# An antibody Fv against a RelE/ParE family toxin

The binder covers a surface made of a glycine-containing loop, several strands, the edge of a helix and a proline-rich C-terminal tail. The target is a type II toxin-antitoxin system RelE/ParE family toxin from Embleya hyalina, possibly one domain of the full protein.

Target sequence: MSYAVAYAPAAEVELRRLGPDPLRAFERGMGVLARDPYGHGSGPARAGYEDCRDATVADVVIRYEVSKSVLRVTVVRATPSPF

Starting Fv: VH: EVQLQESGPSLVKPSQTLSLTCSVTGDSVTKFLSSWIRKFPGNKLEYMGYITYNGNTDYHPSLKSRISITRDTSKNQYYLQLNSVTTEDTATYYCASSKSGVWGAGTTVTVSS VL: DIVLTQSPATLSVTPGDSVSLSCRASQSVSKLLHWYQQKSHESPRLLIKYASKLLSGIPSRFSGSGSGTDFTLSINSVETEDFGMYFCQQNSLDPVTFGGGTKLEIK

Computed backbone of the complex, before any changes:
């Protein structure tokens, strides 16, 4: 089962700044995340809120929301990470 | 395999500018985020800033007024410039790559009269 | 800035002992907490990403756990090569910050 991926406007702005090769790597990584949005490389952004999560995808730290009822992952924030 | 090596002076006088070079081998500096970190006496680590794939920079707020990170893609190098140094800037300086968490071996800089 | 507090500052053990190193964050960093080892005159070596993901080539005696604010690095049956400094690091919120370190030394 794979979730559809959507982006909030603020996240789209940051992702457009990556350039072609990093953006392709990010998109591949989001494909992996979309197949398992609760995977080991992610965690809840706050205790008790399992569907608001942080992860690192291809050198980008993201915050995303999982909407199980519509099988959607919405990336709400994206920030390049040096680590 | 990406490898990083720092170079520059080991001694800098107060009020001068500290300039360091990170030489990168094994992949292009344009393919990862390139950062500087320093370790003070007493083992405190401080992230200083990075330069992105496209040359944009981000700096630790406490250093923003006196730090500059630049690069030369033709030499596959990136640079740290820290202005107006004091003895409190004495540290071991590391360059690091976002790719696989790789760091250089570090270079120790002493700021002293 | 997110403060990472590591305890104990120094841990003296005999090879073969099992140990746990603590890292506590001043606010939640979710699972974006990573562990490094640094031996004298060497660069830091990344051991664990995302609280619990052991990197390739790192011995299985190392493990990590935690989420949010409380994190643990465990070493099951310490070997002589394991002595050195251990740092936690978060990249959940800017700026990236590091813990003050735990020195693992021979008793």
């Amino acid at each position: 089962m794979s979730y559809a991926v959507a982006y909030a406007p603020a996240a789209e702005v940051e992702l457009r700044r990556l350039g072609p090769d990093p953006l392709r790597a990010f998109e591949r990584g989001m494909g992996v995340l979309a197949r398992d949005p609760y995977g080991h490389g992610s965690g809840p952004a706050r205790a008790g809120y399992e569907d608001c999560r942080d992860a690192t995808v291809a050198d980008v730290v993201i915050r995303y929301e999982v909407s199980k009822s519509v099988l959607r992952v919405t990336v709400v924030r994206a920030t390049p990470s040096p680590f | 395999e990406v490898q990083l090596q720092e170079s520059g002076p080991s001694l800098v006088k107060p009020s001068q500018t500290l300039s360091l070079t990170c030489s990168v081998t094994g992949d292009s500096v344009t393919k990862f985020l390139s950062s500087w970190i320093r370790k003070f006496p007493g083992n405190k680590l401080e992230y200083m800033g990075y330069i992105t794939y496209n040359g944009n920079t981000d700096y630790h707020p406490s250093l923003k007024s006196r730090i500059s990170i630049t690069r030369d893609t033709s030499k596959n190098q990136y640079y740290l410039q820290l202005n107006s140094v004091t003895t409190e800037d004495t540290a071991t300086y590391y360059c690091a790559s976002s790719k696989s968490g790789v760091w250089g071996a570090g270079t120790t800089v002493t700021v002293s009269s | 800035d997110i403060v990472l507090t590591q305890s104990p500052a120094t841990l003296s053990v005999t090879p073969g002992d099992s140990v746990s190193l603590s890292c506590r964050a001043s606010q939640s960093v979710s699972k974006l907490l990573h562990w490094y080892q640094q031996k004298s005159h060497e660069s830091p070596r990344l051991l664990i990403k995302y609280a619990s993901k052991l990197l390739s080539g790192i011995p299985s005696r190392f493990s990590g756990s935690g989420s949010g604010t409380d994190f643990t690095l465990s070493i099951n049956s310490v070997e002589t090569e394991d002595f050195g400094m251990y740092f936690c690091q978060q990249n959940s919120l800017d700026p990236v910050t590091f813990g003050g370190g735990t020195k693992l030394e021979i008793k």

Every structure and binding effect described here is computed, and none is measured. Heavy- and light-chain residues carry the prefixes H: and L:, while target residues have none. Numbering is sequential along each chain and follows no antibody scheme. Each step is compared with the parent, the best design up to that point.

## The Asp54 strand and the tail

Step 1 makes two substitutions in CDR-L1, L:S30D and L:L32G. L:Ser30 rests on Gly43 and hydrogen-bonds to Asp54, while L:Leu32 lies against Asp54, Ala55 and Val61. The pair ranks worse and is dropped. The variant cannot be placed reliably on the target, so its contacts are unknown. Repulsion from Asp54 and loss of the leucine's packing are both plausible causes.

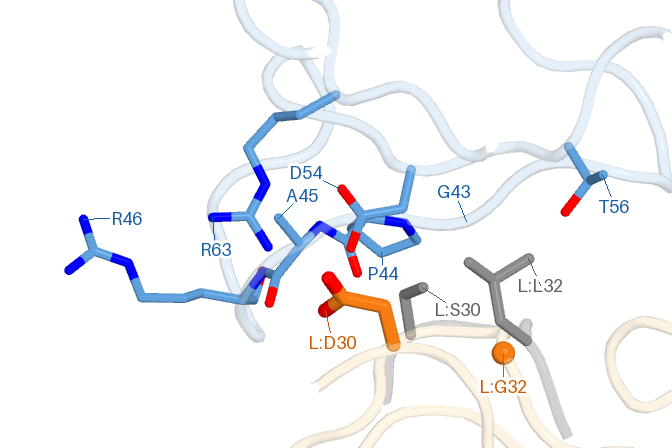
L:S30D and L:L32G laid onto the parent's pose near Gly43, Asp54 and Thr56, with old side chains gray, new ones orange and target residues blue. Only one of the repeated predictions is pictured each time, with dashes for its possible hydrogen bonds; the discussion ignores those that don't recur across predictions.

Step 2 combines H:S98N in CDR-H3 with L:N91V in CDR-L3. H:Ser98 hydrogen-bonds to Asp59 and touches Pro82; L:Asn91 hydrogen-bonds to Ser81. The calculation favors the variant, which becomes the parent. H:Asn98 bonds to the Ser81 backbone and contacts both Pro82 and Phe83, whereas L:Val91 only grazes Val61, Ser81 and Phe83. The heavy chain may now hold the tail more closely, though either substitution could supply the gain.

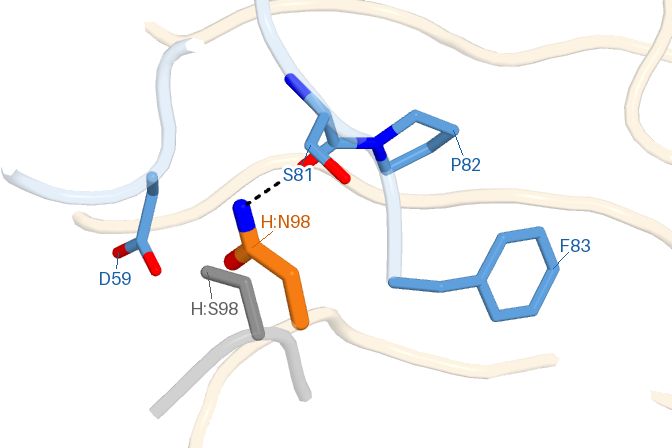
H:S98N with Asp59, Ser81, Pro82 and Phe83.

Step 3 is L:S30A. In this parent the serine bonds to the Gly43 backbone and sits against Asp54. The alanine ranks better and is kept. It simply rests on Gly43, suggesting that the hydroxyl's bond does not repay the cost of shedding water.

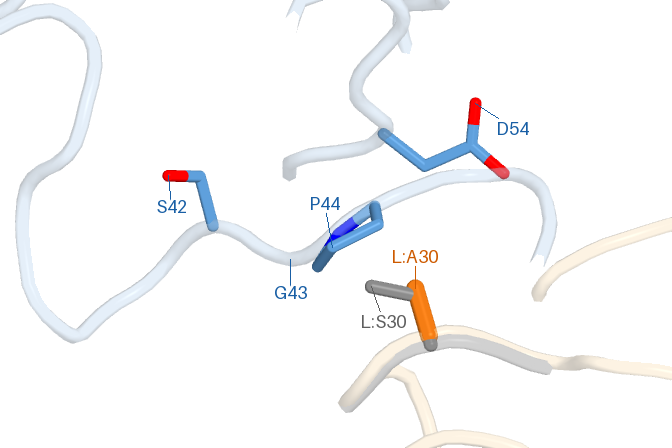
L:S30A beside Gly43 and Asp54.

## Arg17 and the Gly41–Ala47 loop

Step 4 introduces H:N56I in CDR-H2, where the asparagine only brushes Arg17. It is disfavored and set aside. The isoleucine packs against Arg17, and H:Trp103 regains a contact with Phe83, so added contacts alone are no guide. A hydrophobic side chain may be a poor neighbor for this charged residue.

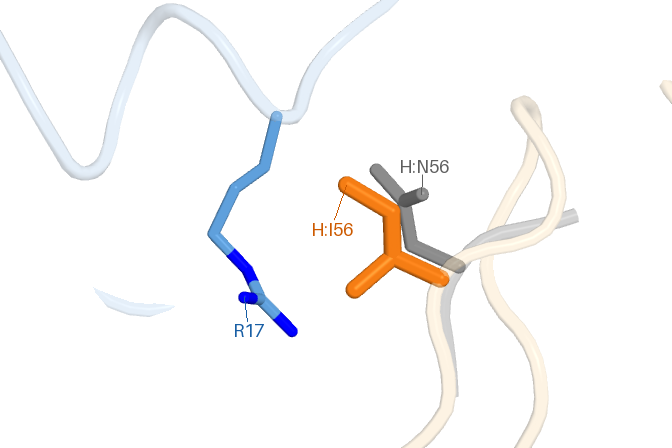
H:N56I next to Arg17.

Step 5 joins H:N56I to L:S28L and L:K31N in CDR-L1. The original residues make only glancing contacts: H:Asn56 with Arg17, L:Ser28 with Pro44 and Ala45, and L:Lys31 with Ser42. This variant ranks worse, leaving the parent in place. H:Ile56 again meets Arg17, L:Leu28 reaches Arg46 and Ala47, and L:Asn31 touches Gly41. L:Lys49 and L:Tyr50 gain polar contacts with Asp59, but L:Ala30 leaves Gly43. Since H:N56I is disfavored alone, the result says little about the other two.

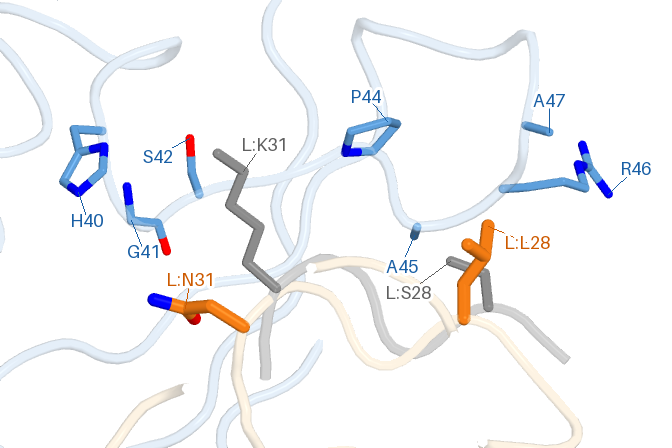
L:S28L and L:K31N along the loop containing Gly41, Ser42, Arg46 and Ala47.

## Pro80, Pro82 and Thr56

Step 6 brings together H:Y50R, L:L32N and L:P95T. H:Tyr50 in CDR-H2 lies against Pro80 and Pro82, L:Leu32 covers Ala55 and Val61, and L:Pro95 in CDR-L3 has no lasting target contact. The combination is favored, and all three are carried forward. H:Arg50 bonds to Thr79 and the Pro80 backbone while still touching Pro82. L:Asn32 bonds to Thr56, L:Thr95 stays clear of the target, and L:Leu93 gains packing on Val61. The new hydrogen bonds could help, but their contributions are not separated.

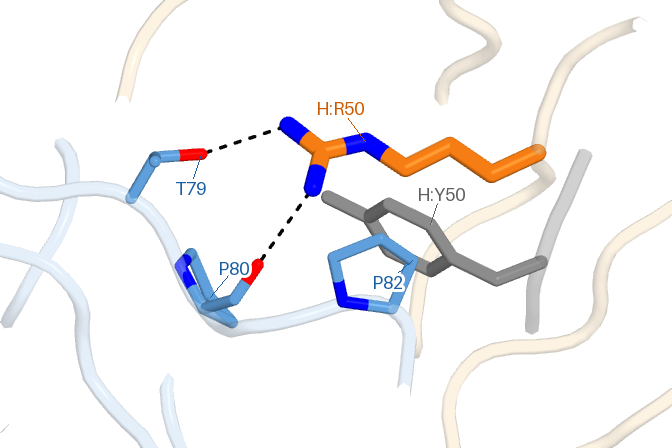
H:Y50R with Thr79, Pro80 and Pro82.

Step 7 applies H:R50Y, replacing the arginine that bonds to Thr79 and Pro80 and touches Pro82. The reversion ranks better and becomes the parent. The tyrosine retains only the Pro82 contact. An aromatic ring against proline may be worth more than hydrogen bonds from a flexible, charged side chain. The previous gain therefore probably comes from one or both light-chain substitutions.

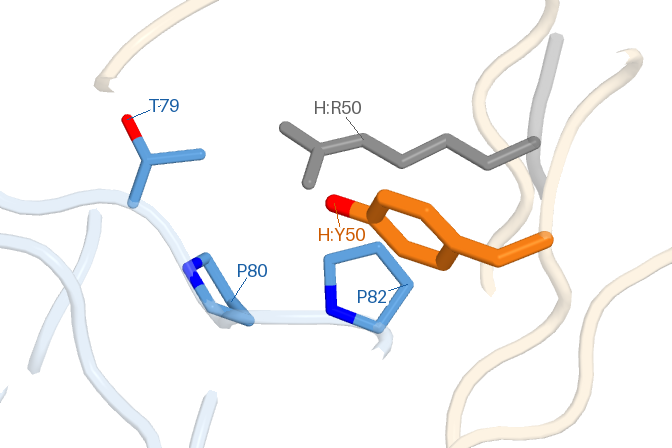
H:R50Y with Thr79, Pro80 and Pro82.

## The light chain on the loop and strands

Step 8 tests L:S28L alone, where the serine now bonds to the Pro44 backbone. The calculation favors it, and the leucine stays. It spreads across Ala45, Arg46 and Ala47, probably burying the alanine methyl groups and the nonpolar part of the arginine. A useful substitution can thus be hidden in a disfavored combination, as in step 5.

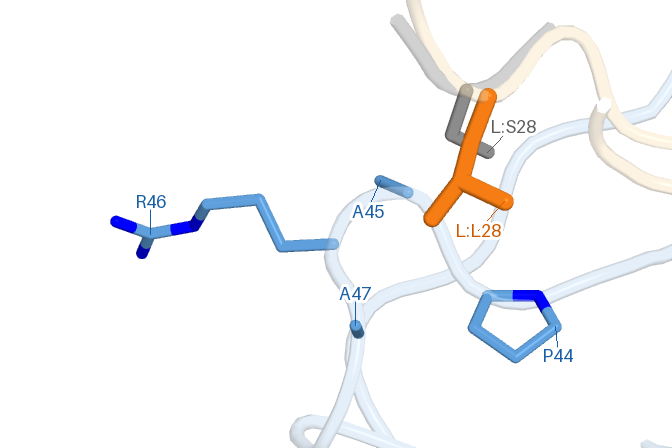
L:S28L against Pro44, Ala45, Arg46 and Ala47.

Step 9 makes L:S92T in CDR-L3, at a serine that just reaches Val61. The ranking is essentially unchanged, so the parent stands. Threonine makes the same marginal contact, and its extra methyl seems to find little to cover. The L:Leu93 backbone loses its bond to Thr79 without evident cost.

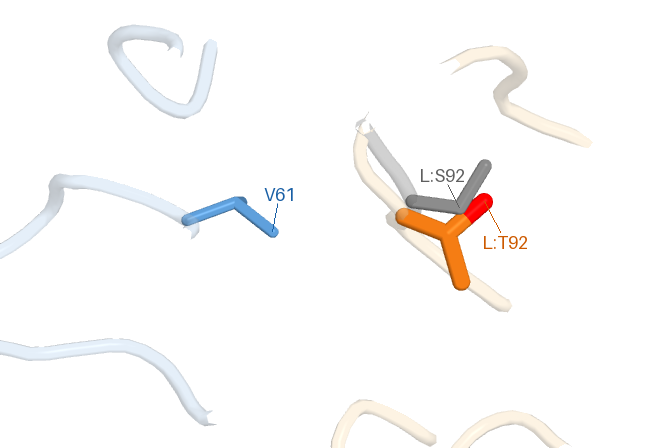
L:S92T near Val61.

Step 10 is L:Y50R in CDR-L2, where the tyrosine rests on Thr56. The variant ranks level with the parent and is not adopted. Arginine makes only faint contact with Thr56, which suggests that this packing contributes little.

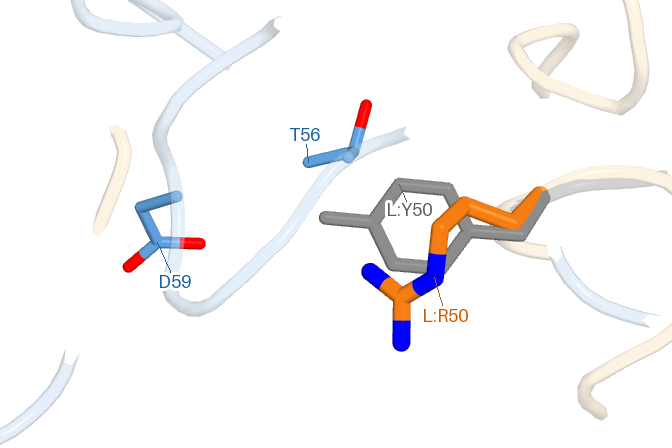
L:Y50R near Thr56 and Asp59.

## Both sides of the interface: tail and loop

Step 11 pairs H:Y50M with L:A30K. H:Tyr50 touches Pro82, and L:Ala30 fits against Gly43 and Asp54. The pair is strongly disfavored and discarded. Methionine keeps the Pro82 contact, while lysine touches Gly43, bonds to the Pro44 backbone and forms a salt bridge with Asp54. Meanwhile L:Leu28 loses Ala47. The long lysine may disturb the fit along the loop, or the aromatic ring may be missed at Pro82.

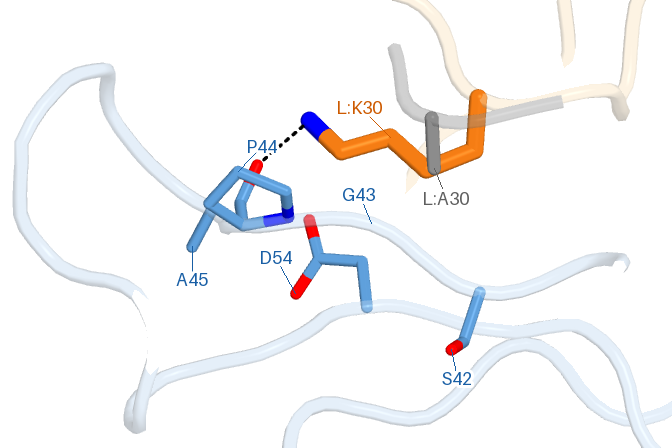
L:A30K among Gly43, Pro44 and Asp54.

Step 12 combines H:L33Y, L:Y50R and L:V96P. H:Leu33 in CDR-H1 contacts Pro80 and Pro82, L:Tyr50 contacts Thr56, and L:Val96 in CDR-L3 contacts Phe83. The calculation shows no clear preference, and the parent is retained. H:Tyr33 lies on Pro80 and Ser81, while L:Arg50 and L:Pro96 keep their predecessors' partners. H:Ser35 and H:Tyr50 gain bonds to the tail's backbone, but H:Trp103 leaves Phe83 and L:Leu93 loses Ala78 and its Thr79 bond. Gains and losses may cancel.

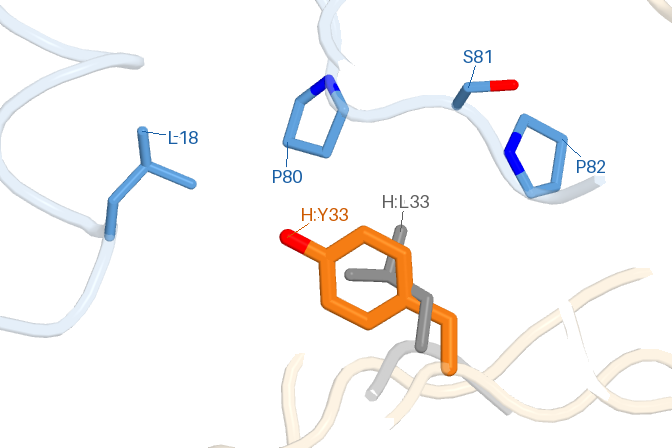
H:L33Y with Pro80, Ser81 and Pro82.

Step 13 introduces H:S35P and L:S92D. H:Ser35 in CDR-H1 skims Pro82 and Phe83, as L:Ser92 does Val61. The variant ranks about the same and is not kept. Proline packs on both tail residues, L:Phe98 returns to Phe83, and the aspartate remains peripheral. The contacts do not explain why the extra packing brings no gain.

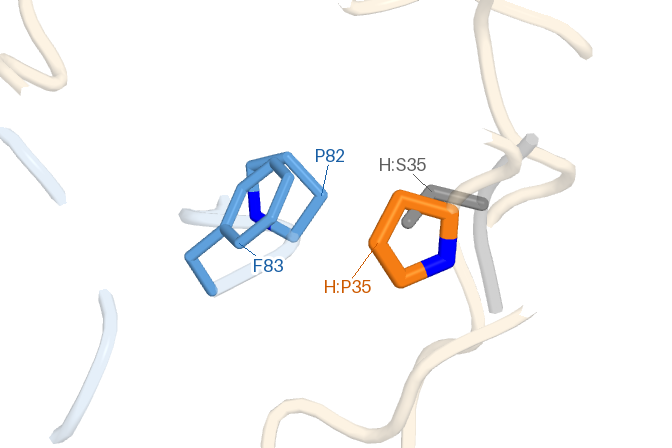
H:S35P beside Pro82 and Phe83.

Step 14 couples H:S35G with L:L28Y. H:Ser35 lightly touches Pro82 and Phe83, and L:Leu28 covers Ala45 through Ala47. This pair ranks far worse and is dropped. Glycine has no persistent target contact, tyrosine meets the same three residues as leucine, and L:Leu93 loses Ala78. The ring may fit the loop poorly, or glycine may loosen the pocket around the tail; neither is tested alone.

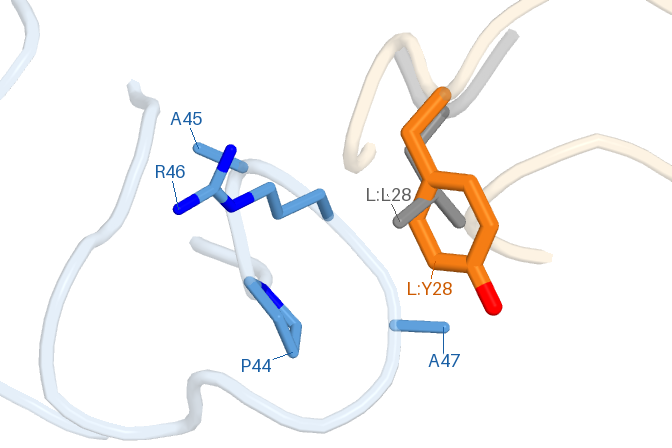
L:L28Y against Ala45, Arg46 and Ala47.

Step 15 makes L:L28G, removing the side chain that covers Ala45, Arg46 and Ala47. It is disfavored, and the parent stands. Glycine has no stable contact with the target, and the L:Leu93 bond to Thr79 disappears. Because that bond is also lost without penalty in step 9, the missing leucine packing is the likelier cause.

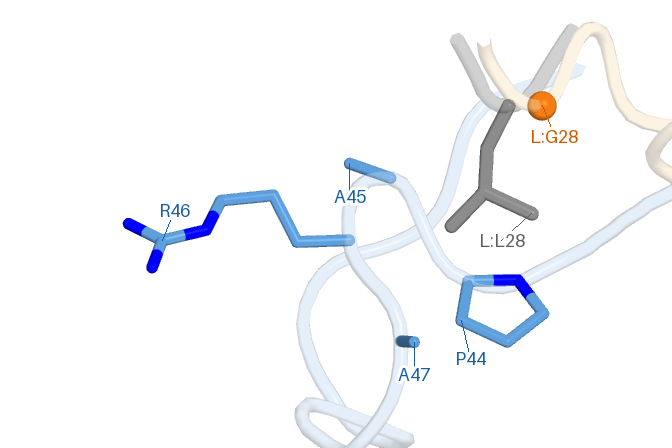
L:L28G beside Ala45, Arg46 and Ala47.

## The whole interface

The best design is that of step 8, carrying H:S98N, L:S28L, L:S30A, L:L32N, L:N91V and L:P95T. It ranks far better than the starting Fv, and its interface is predicted with confidence.

Final Fv: VH: EVQLQESGPSLVKPSQTLSLTCSVTGDSVTKFLSSWIRKFPGNKLEYMGYITYNGNTDYHPSLKSRISITRDTSKNQYYLQLNSVTTEDTATYYCASNKSGVWGAGTTVTVSS VL: DIVLTQSPATLSVTPGDSVSLSCRASQLVAKNLHWYQQKSHESPRLLIKYASKLLSGIPSRFSGSGSGTDFTLSINSVETEDFGMYFCQQVSLDTVTFGGGTKLEIK

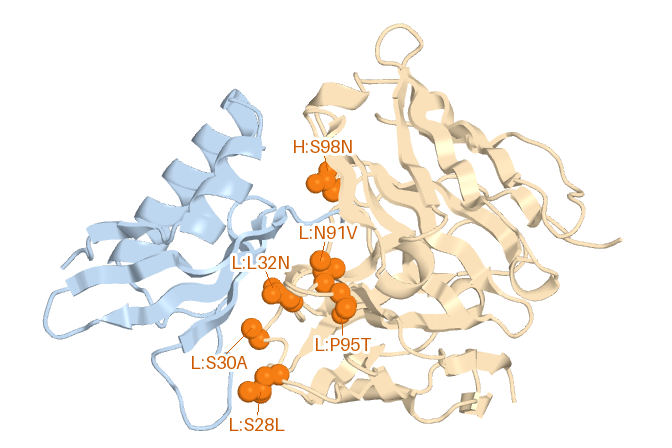
The final complex, with the target pale blue, the binder pale orange and side chains that differ from the start as orange spheres.

The predictions favor enclosing the tail between the two chains. H:Leu33, H:Tyr47 and H:Tyr50 surround Pro82, and H:Ile37, H:Tyr47, H:Trp103, L:Gln89, L:Val91 and L:Val96 form a largely hydrophobic pocket for Phe83. H:Asn98 touches both residues and bonds to the Ser81 backbone. At H:50, tyrosine is preferred to arginine.

Along the loop, they favor leucine at L:28 over serine or glycine, and a small alanine at L:30. On the strands, the model has L:Asn32 bonding to Thr56, L:Leu93 packing across Val61–Arg63, Arg77 and Ala78, and L:Asp94 pairing with Arg77, though the last two positions are never varied. L:50 and L:92 appear tolerant of the replacements tried.

The calculation argues against isoleucine at H:56 beside Arg17. Charged residues at L:30 and tyrosine at L:28 also warrant caution, although each is disfavored only in combination. On this surface, a well-fitting nonpolar or aromatic side chain is repeatedly predicted to do better than one that offers an extra hydrogen bond.